# Tuning a minibinder against an Enterobacterales cytosine methyltransferase

The surface this binder covers has two parts: an arginine-rich stretch running from a helix into a loop, and a neighbouring, mostly hydrophobic helical face. It belongs to a cytosine methyltransferase from Enterobacterales, and the sequence may represent just one domain.

Target: MNHTVQPQRALRKAMPQAEQKLWRYLRNRNVCGAKFRRQHPVGGYIVDFACIERSLIVELDGGQHNTPEDQAYDARRTAYLQRCGWRVIRFWNHQVFNEFEAVMAEIYRCLMLAR

Starting binder, 85 residues: NYQARFDRQLKRLKDPRKRRFFRKQFKIFMANMMRRRINRRRKALGLPPIYGLYGGEYDEEDEEDDLNVDYELEFRILLAALAAA

A model of the two together, with the target as the first chain:
Amino acid sequence: MNHTVQPQRALRKAMPQAEQKLWRYLRNRNVCGAKFRRQHPVGGYIVDFACIERSLIVELDGGQHNTPEDQAYDARRTAYLQRCGWRVIRFWNHQVFNEFEAVMAEIYRCLMLAR
Amino acid sequence: NYQARFDRQLKRLKDPRKRRFFRKQFKIFMANMMRRRINRRRKALGLPPIYGLYGGEYDEEDEEDDLNVDYELEFRILLAALAAA
């Protein structure tokens, strides 16, 4: 047995601290009455947070996507989501920890515009 | 205290739609603060929590988060969003 035997349970329990922090504020319609879902499927992709009624996707990034191939994949993914009508906003994990008020202000702004 | 601080910042925002939006967010903030205070008492009594203003899916993490809420930080976040509007 090795660490990969329980990957999904470990990932759920060890969910990145930035995602957990943001979820505490997005859950239960706490922001603008908007219903966010975690790890939501959209067209074969899984997004970090989605508000379906407002067509808003919020994603967090730890900076692991540094190769040209990773960047091309991310660009295709974002373009696809935008073509489907989603507004995609993205924050670095360190912004969630160190600039949390600004992160939330941008989410509020996007939700206000989307109605 | 929160009401006066909110009202002062709201005066700077002229757009009626935006003013209505932030008044609603402030009501949500106050309702959530009340719900969390109630849930602290309910937990002490061994009762299940009541959920947020609009209802929602049960999330076991909600109970633990309710015990460690920084209301001043949540209020400052709301004010920051208002100031940026």
């Amino acid at each position: 047995m090795n660490h990969t035997v329980q990957p999904q349970r470990a990932l759920r329990k060890a969910m990145p601290q930035a995602e957990q922090k943001l979820w505490r504020y997005l859950r239960n319609r706490n922001v603008c009455g908007a219903k966010f879902r975690r790890q939501h499927p959209v067209g074969g992709y899984i997004v970090d947070f989605a508000c379906i009624e407002r067509s808003l996707i919020v994603e967090l990034d730890g900076g692991q996507h540094n190769t040209p191939e990773d960047q091309a994949y991310d660009a295709r993914r974002t373009a696809y989501l935008q073509r489907c009508g989603w507004r995609v906003i993205r924050f670095w994990n360190h912004q969630v920890f160190n600039e949390f008020e600004a992160v939330m202000a941008e989410i509020y702004r996007c939700l206000m515009l989307a109605r | 205290n929160y009401q006066a601080r909110f009202d002062r910042q709201l005066k700077r925002l002229k757009d009626p739609r935006k003013r209505r939006f932030f008044r609603k967010q402030f009501k949500i903030f106050m309702a959530n603060m009340m719900r969390r205070r109630i849930n602290r008492r309910r937990k002490a009594l061994g009762l299940p929590p009541i959920y947020g203003l609009y209802g929602g899916e049960y999330d076991e993490e909600d109970e633990e988060d309710d015990l460690n809420v920084d209301y001043e930080l949540e209020f400052r976040i709301l004010l920051a969003a208002l100031a940026a509007a």

All structures and binding changes here are a computational model's predictions, not observations. Each mutant is made from the running best, initially the starting binder, and compared with it.

## V69I

Binder Val69 sits in a loop with no steady target contact. The calculation is indifferent to the swap, so it is dropped. Ile69 only grazes target Arg24, apparently too lightly to matter.

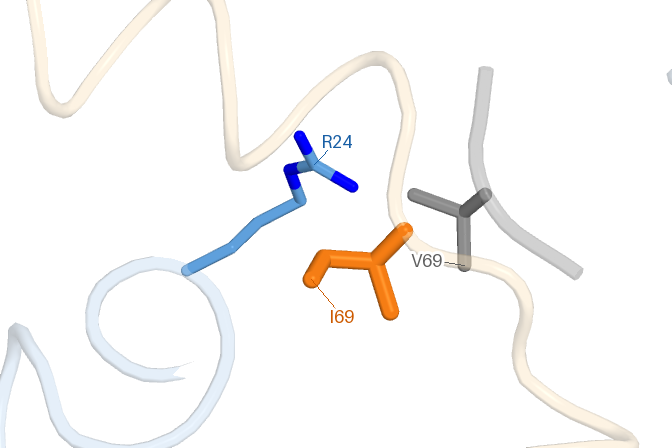
V69I beside target Arg24, with the old side chain gray, the new one orange and the target blue. The close-ups each come from a single predicted structure, whose polar contacts are dashed; the text follows the consensus of the predictions, so the two can differ.

## R76P and A81L

In binder helix 4, Arg76 forms a salt bridge with target Glu101, and Ala81 rests against target Tyr108. The pair is disfavored by the calculation, and no reliable pose emerges. Proline may disrupt the helix as well as remove the charge, or leucine may crowd the interface.

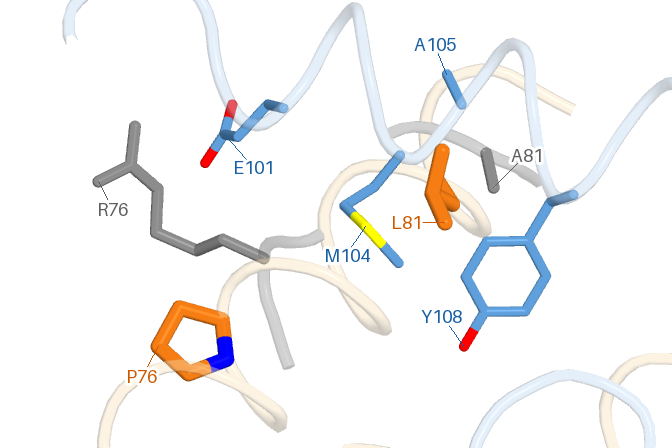
R76P and A81L with target Glu101, Met104, Ala105 and Tyr108.

## L53P

Leu53, in a binder loop, has no lasting target partner. The mutant comes out about level and is set aside. Pro53 has no partner either, and nearby salt bridges rearrange, with gains perhaps cancelling losses.

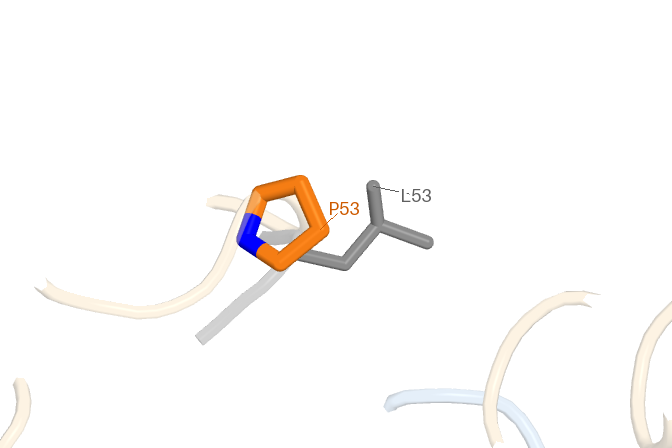
L53P, with the old binder laid onto the new pose.

## Y51P and E63L

Neither binder Tyr51, in a loop, nor Glu63, in helix 3, steadily touches the target. The calculation favors the pair, which becomes the running best. Neither new residue makes steady contact, but binder Val69, Asp70 and Leu73 now reach target Arg24, Tyr25 and Glu101, respectively. The benefit looks indirect and cannot be assigned to one swap.

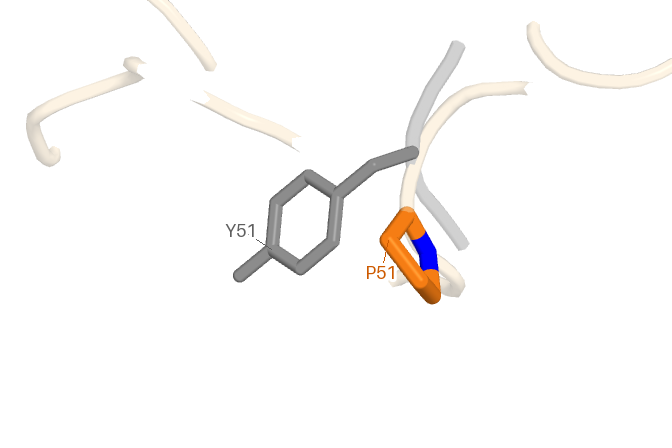
Y51P, with no target residue close enough to draw.

## A85T

The binder's terminal Ala85 lies against target Met112. Threonine is disfavored here. It keeps that contact, but binder Lys18 leaves the same methionine and binder Val69 leaves target Arg24. The branched side chain may nudge the binder out of position.

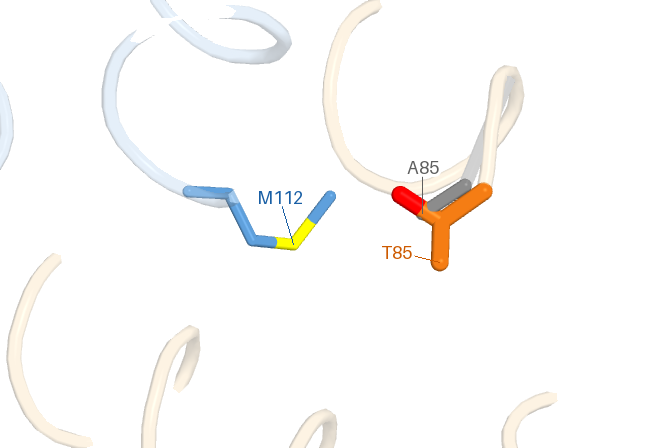
A85T beside target Met112.

## N68L

Asn68, in binder helix 3, makes no consistent target contact. This swap is favored by the calculation and carried forward. Leu68 leans on target Arg24, while binder Asp62 trades contacts with target Trp23 and Arg27 for a hydrogen bond to Asn28. Engaging the arginine, whose long hydrocarbon stem offers a packing surface, probably helps.

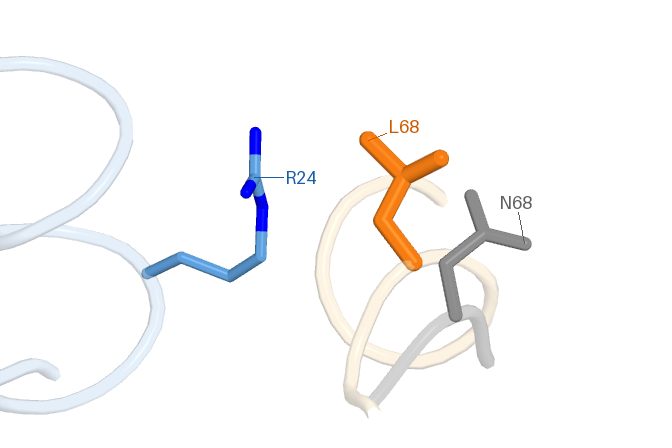
N68L beside target Arg24.

## L68D

The binder leucine resting on target Arg24 now becomes aspartate. The calculation has no clear preference, so Leu68 stays. Asp68 forms a salt bridge with the same arginine, and the pose shifts. Charge pairing and packing seem to be comparable ways of holding this residue.

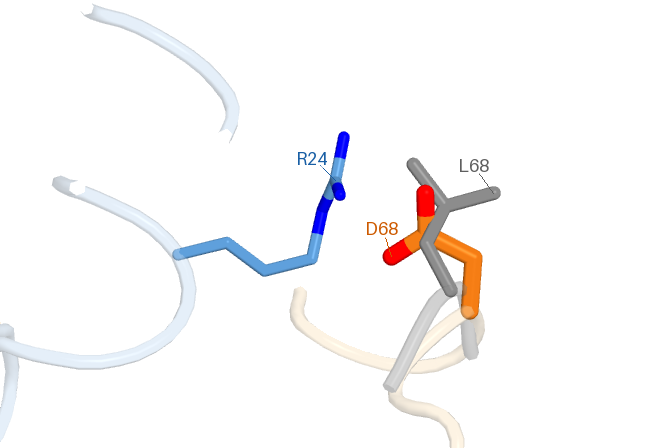
L68D next to target Arg24.

## E61R and I77E

Binder Glu61, in helix 3, has no steady partner, whereas Ile77, in helix 4, nestles among target Phe100, Glu101, Met104 and Tyr108. The mutant is strongly disfavored and cannot be placed with confidence. Burying a carboxylate in a greasy patch beside another glutamate is a likely cause, though Arg61 could also repel the target's basic stretch.

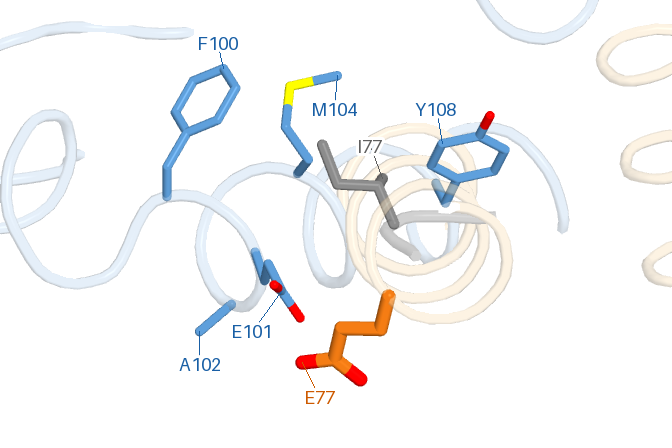
I77E laid onto the earlier pose, near target Phe100, Glu101, Met104 and Tyr108.

## K27P, V69I and Y71P

Binder Val69 by now touches target Arg24 and Tyr25, while binder Lys27 (helix 2) and Tyr71 (helix 4) lack steady contacts. Together the swaps are favored, and all three join the running best. Ile69 keeps valine's partners, and neither proline engages the target. Since V69I alone was neutral in an earlier background, the prolines may help by shaping the backbone, but their effect is not isolated.

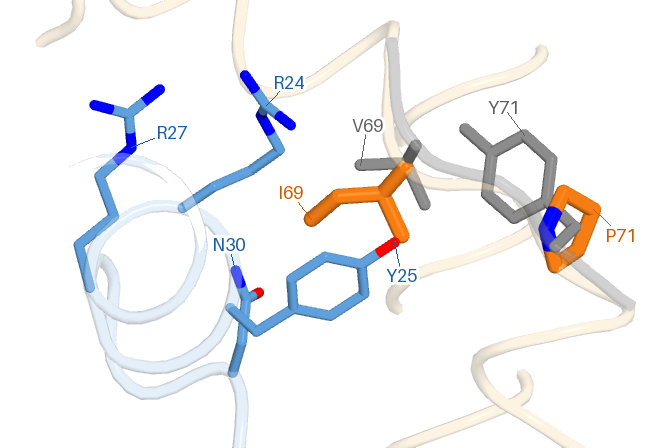
V69I and Y71P with target Arg24, Tyr25, Arg27 and Asn30.

## L73P

Leu73, in binder helix 4, sits against target Glu101. The calculation heavily disfavors this swap. Pro73 loses the contact, and binder Ile77 slips off target Tyr108. Lacking a backbone amide hydrogen, proline may distort the helix where it meets the target.

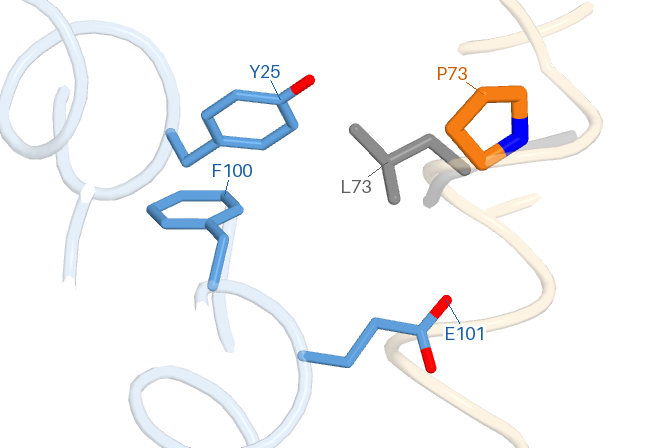
L73P with target Tyr25, Phe100 and Glu101.

## R35V, D65E and D70H

Binder Asp65, in helix 3, forms salt bridges with target Arg24 and Arg27. Binder Arg35 (helix 2) and Asp70 (loop) only brush target Asn30 and Tyr25, respectively. This trio is strongly disfavored, leaving no dependable pose. Glutamate may be too long for the arginine pair despite keeping the charge, although either other swap could be responsible.

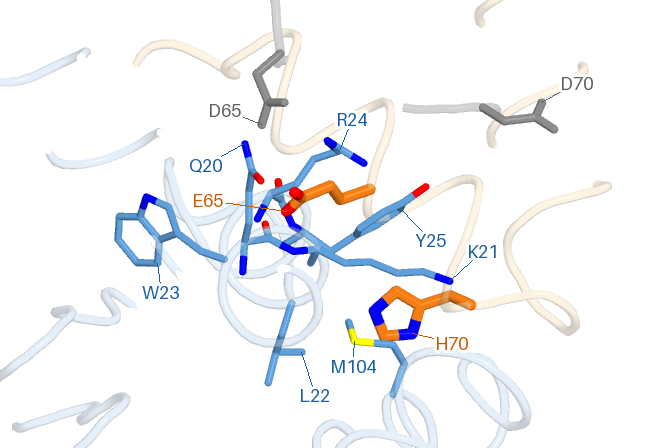
D65E and D70H laid onto the earlier pose, near target Trp23, Arg24 and Tyr25.

## E61D and L68D

In binder helix 3, Glu61 has no stable contact and Leu68 lies on target Arg24. The result is roughly a tie, and neither swap is kept. Asp61 meets target Trp23 and pairs with Arg38, while Asp68 pairs with target Arg24. Binder Asp62 loses its salt bridge to target Arg27, however, so the new bridges may simply offset losses elsewhere.

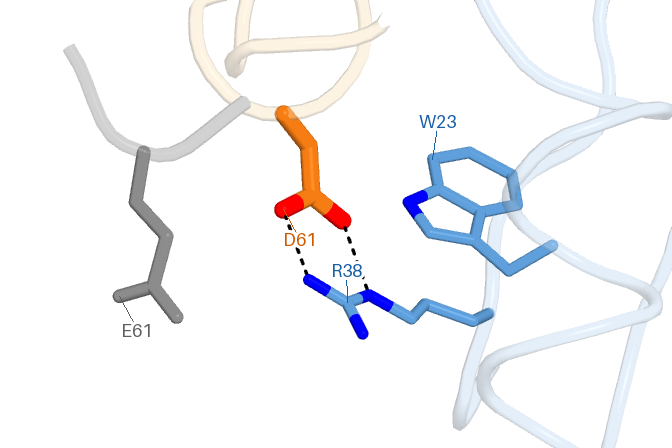
E61D near target Trp23 and Arg38, with the old binder laid onto the new pose.

## R76H

Binder Arg76 both presses against target Glu101 and pairs with its charge. Histidine is disfavored by the calculation. It still touches the glutamate but forms no salt bridge. Histidine is shorter and mostly neutral, which suggests that the charge pair matters beyond simple contact.

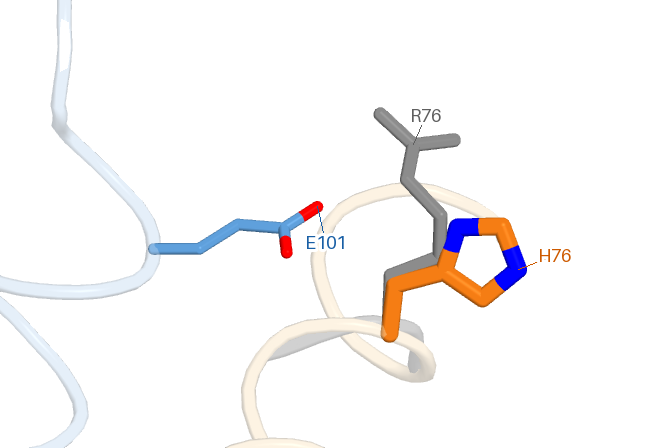
R76H beside target Glu101.

## R76Q and L78S

This mutant replaces the same binder arginine, along with Leu78, which contacts target Tyr108 from helix 4. It is disfavored by a wide margin, and its pose is uncertain. Glutamine lacks the charge and serine the hydrophobic bulk, so two anchors probably weaken at once.

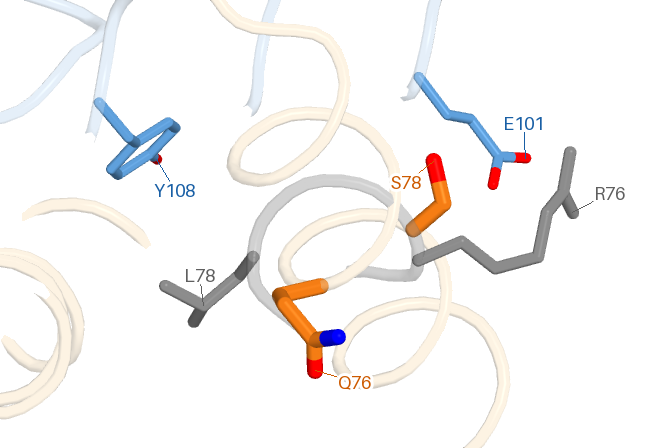
R76Q and L78S laid onto the earlier pose, near target Glu101 and Tyr108.

## M34A

Met34, in binder helix 2, has no regular contact with the target. The calculation favors alanine, so it enters the running best. Ala34 has none either, but binder Asn32 gains a hydrogen bond to the backbone of target Asn30, and binder Tyr58 and Asp62 settle against target Asn28. Trimming the side chain may let the binder sit better along this loop.

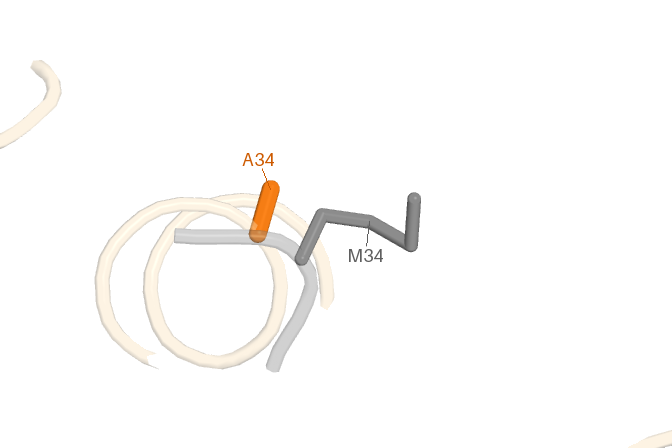
M34A, with no target residue near enough to show.

## I28F

Binder Ile28, in helix 2, fits against target Cys32. The swap is disfavored. Phe28 merely skims target Gly33, and binder Asn32 loses its hydrogen bond to target Asn30. The ring is probably too bulky to lie close to the loop.

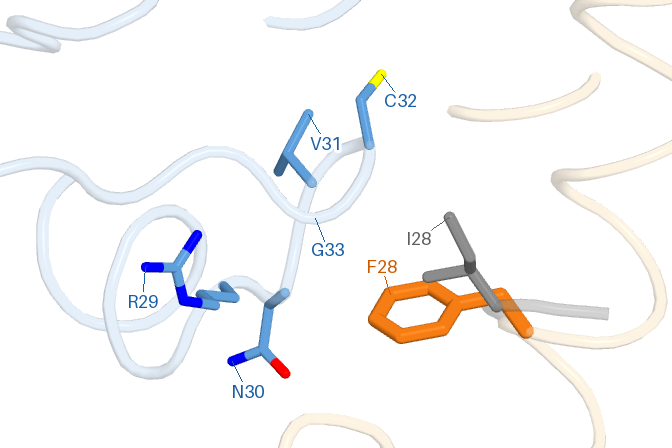
I28F beside the target loop from Arg29 to Gly33.

## F22D and D65W

Binder Phe22, in helix 2, covers target Met112, and binder Asp65 bridges target Arg24 and Arg27. The calculation strongly disfavors the pair and finds no convincing pose. Both swaps plausibly hurt: one offers a charge to a hydrophobic partner, and the other offers a large neutral ring to two positive charges.

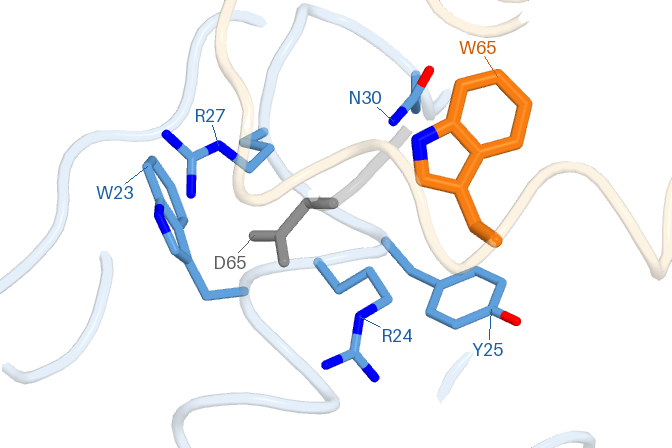
D65W laid onto the earlier pose, near target Trp23, Arg24 and Arg27.

## R36S

From helix 2, binder Arg36 hydrogen-bonds to target Asn30. Serine is sharply disfavored. It makes no steady contact, and binder Tyr54 and Tyr58 lose hold of target Gly33 and Asn28, respectively. Arginine's reach may help keep this whole region seated.

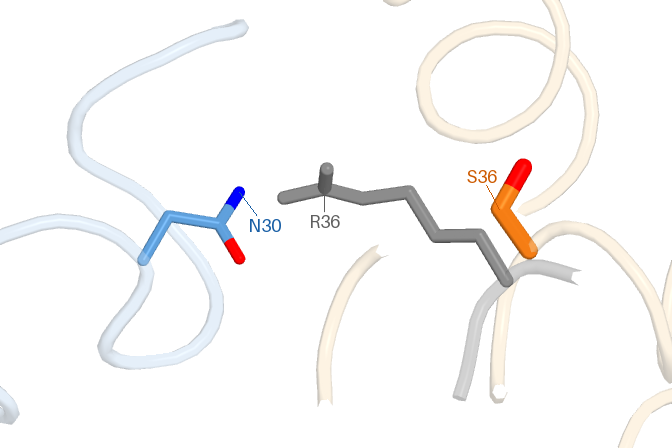
R36S beside target Asn30.

## What the target wants

The best design overall is the M34A mutant, which also carries K27P, Y51P, E63L, N68L, V69I and Y71P. The calculation strongly favors it over the start, and its interface is predicted with confidence.

Final binder: NYQARFDRQLKRLKDPRKRRFFRKQFPIFMANMARRRINRRRKALGLPPIPGLYGGEYDEEDLEDDLLIDPELEFRILLAALAAA

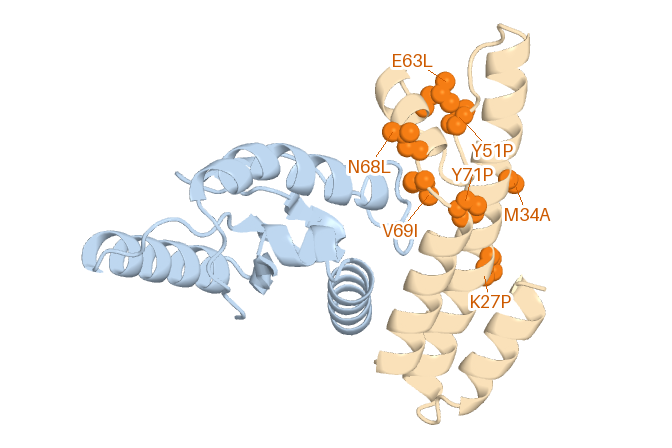
The final complex, with the target pale blue, the binder pale orange and side chains that differ from the start as orange spheres.

On the hydrophobic face, the predictions favor nonpolar partners. Binder Ile77 sits among target Tyr25, Phe100, Met104 and Tyr108, binder Leu78 and Ala81 share that last tyrosine, and binder Phe21 and Phe22 cover target Met112. Support for these comes from modelled contacts and combined swaps. A single swap supports arginine over histidine at binder position 76, opposite target Glu101.

Along the basic stretch, the favored design uses binder Asp62 and Asp65 to pair with the target's arginines, and position 68 can engage target Arg24 through either leucine or aspartate. At the target loop, the predictions prefer a long hydrogen-bond donor, binder Arg36, for Asn30, and a compact aliphatic residue, binder Ile28, for Cys32.

The predictions argue against proline at binder position 73, a large ring at 28 and threonine at 85, and less certainly against polar replacements for the hydrophobic anchors. Most retained swaps, including all three prolines, make no steady target contact, so positions outside the interface are also worth exploring.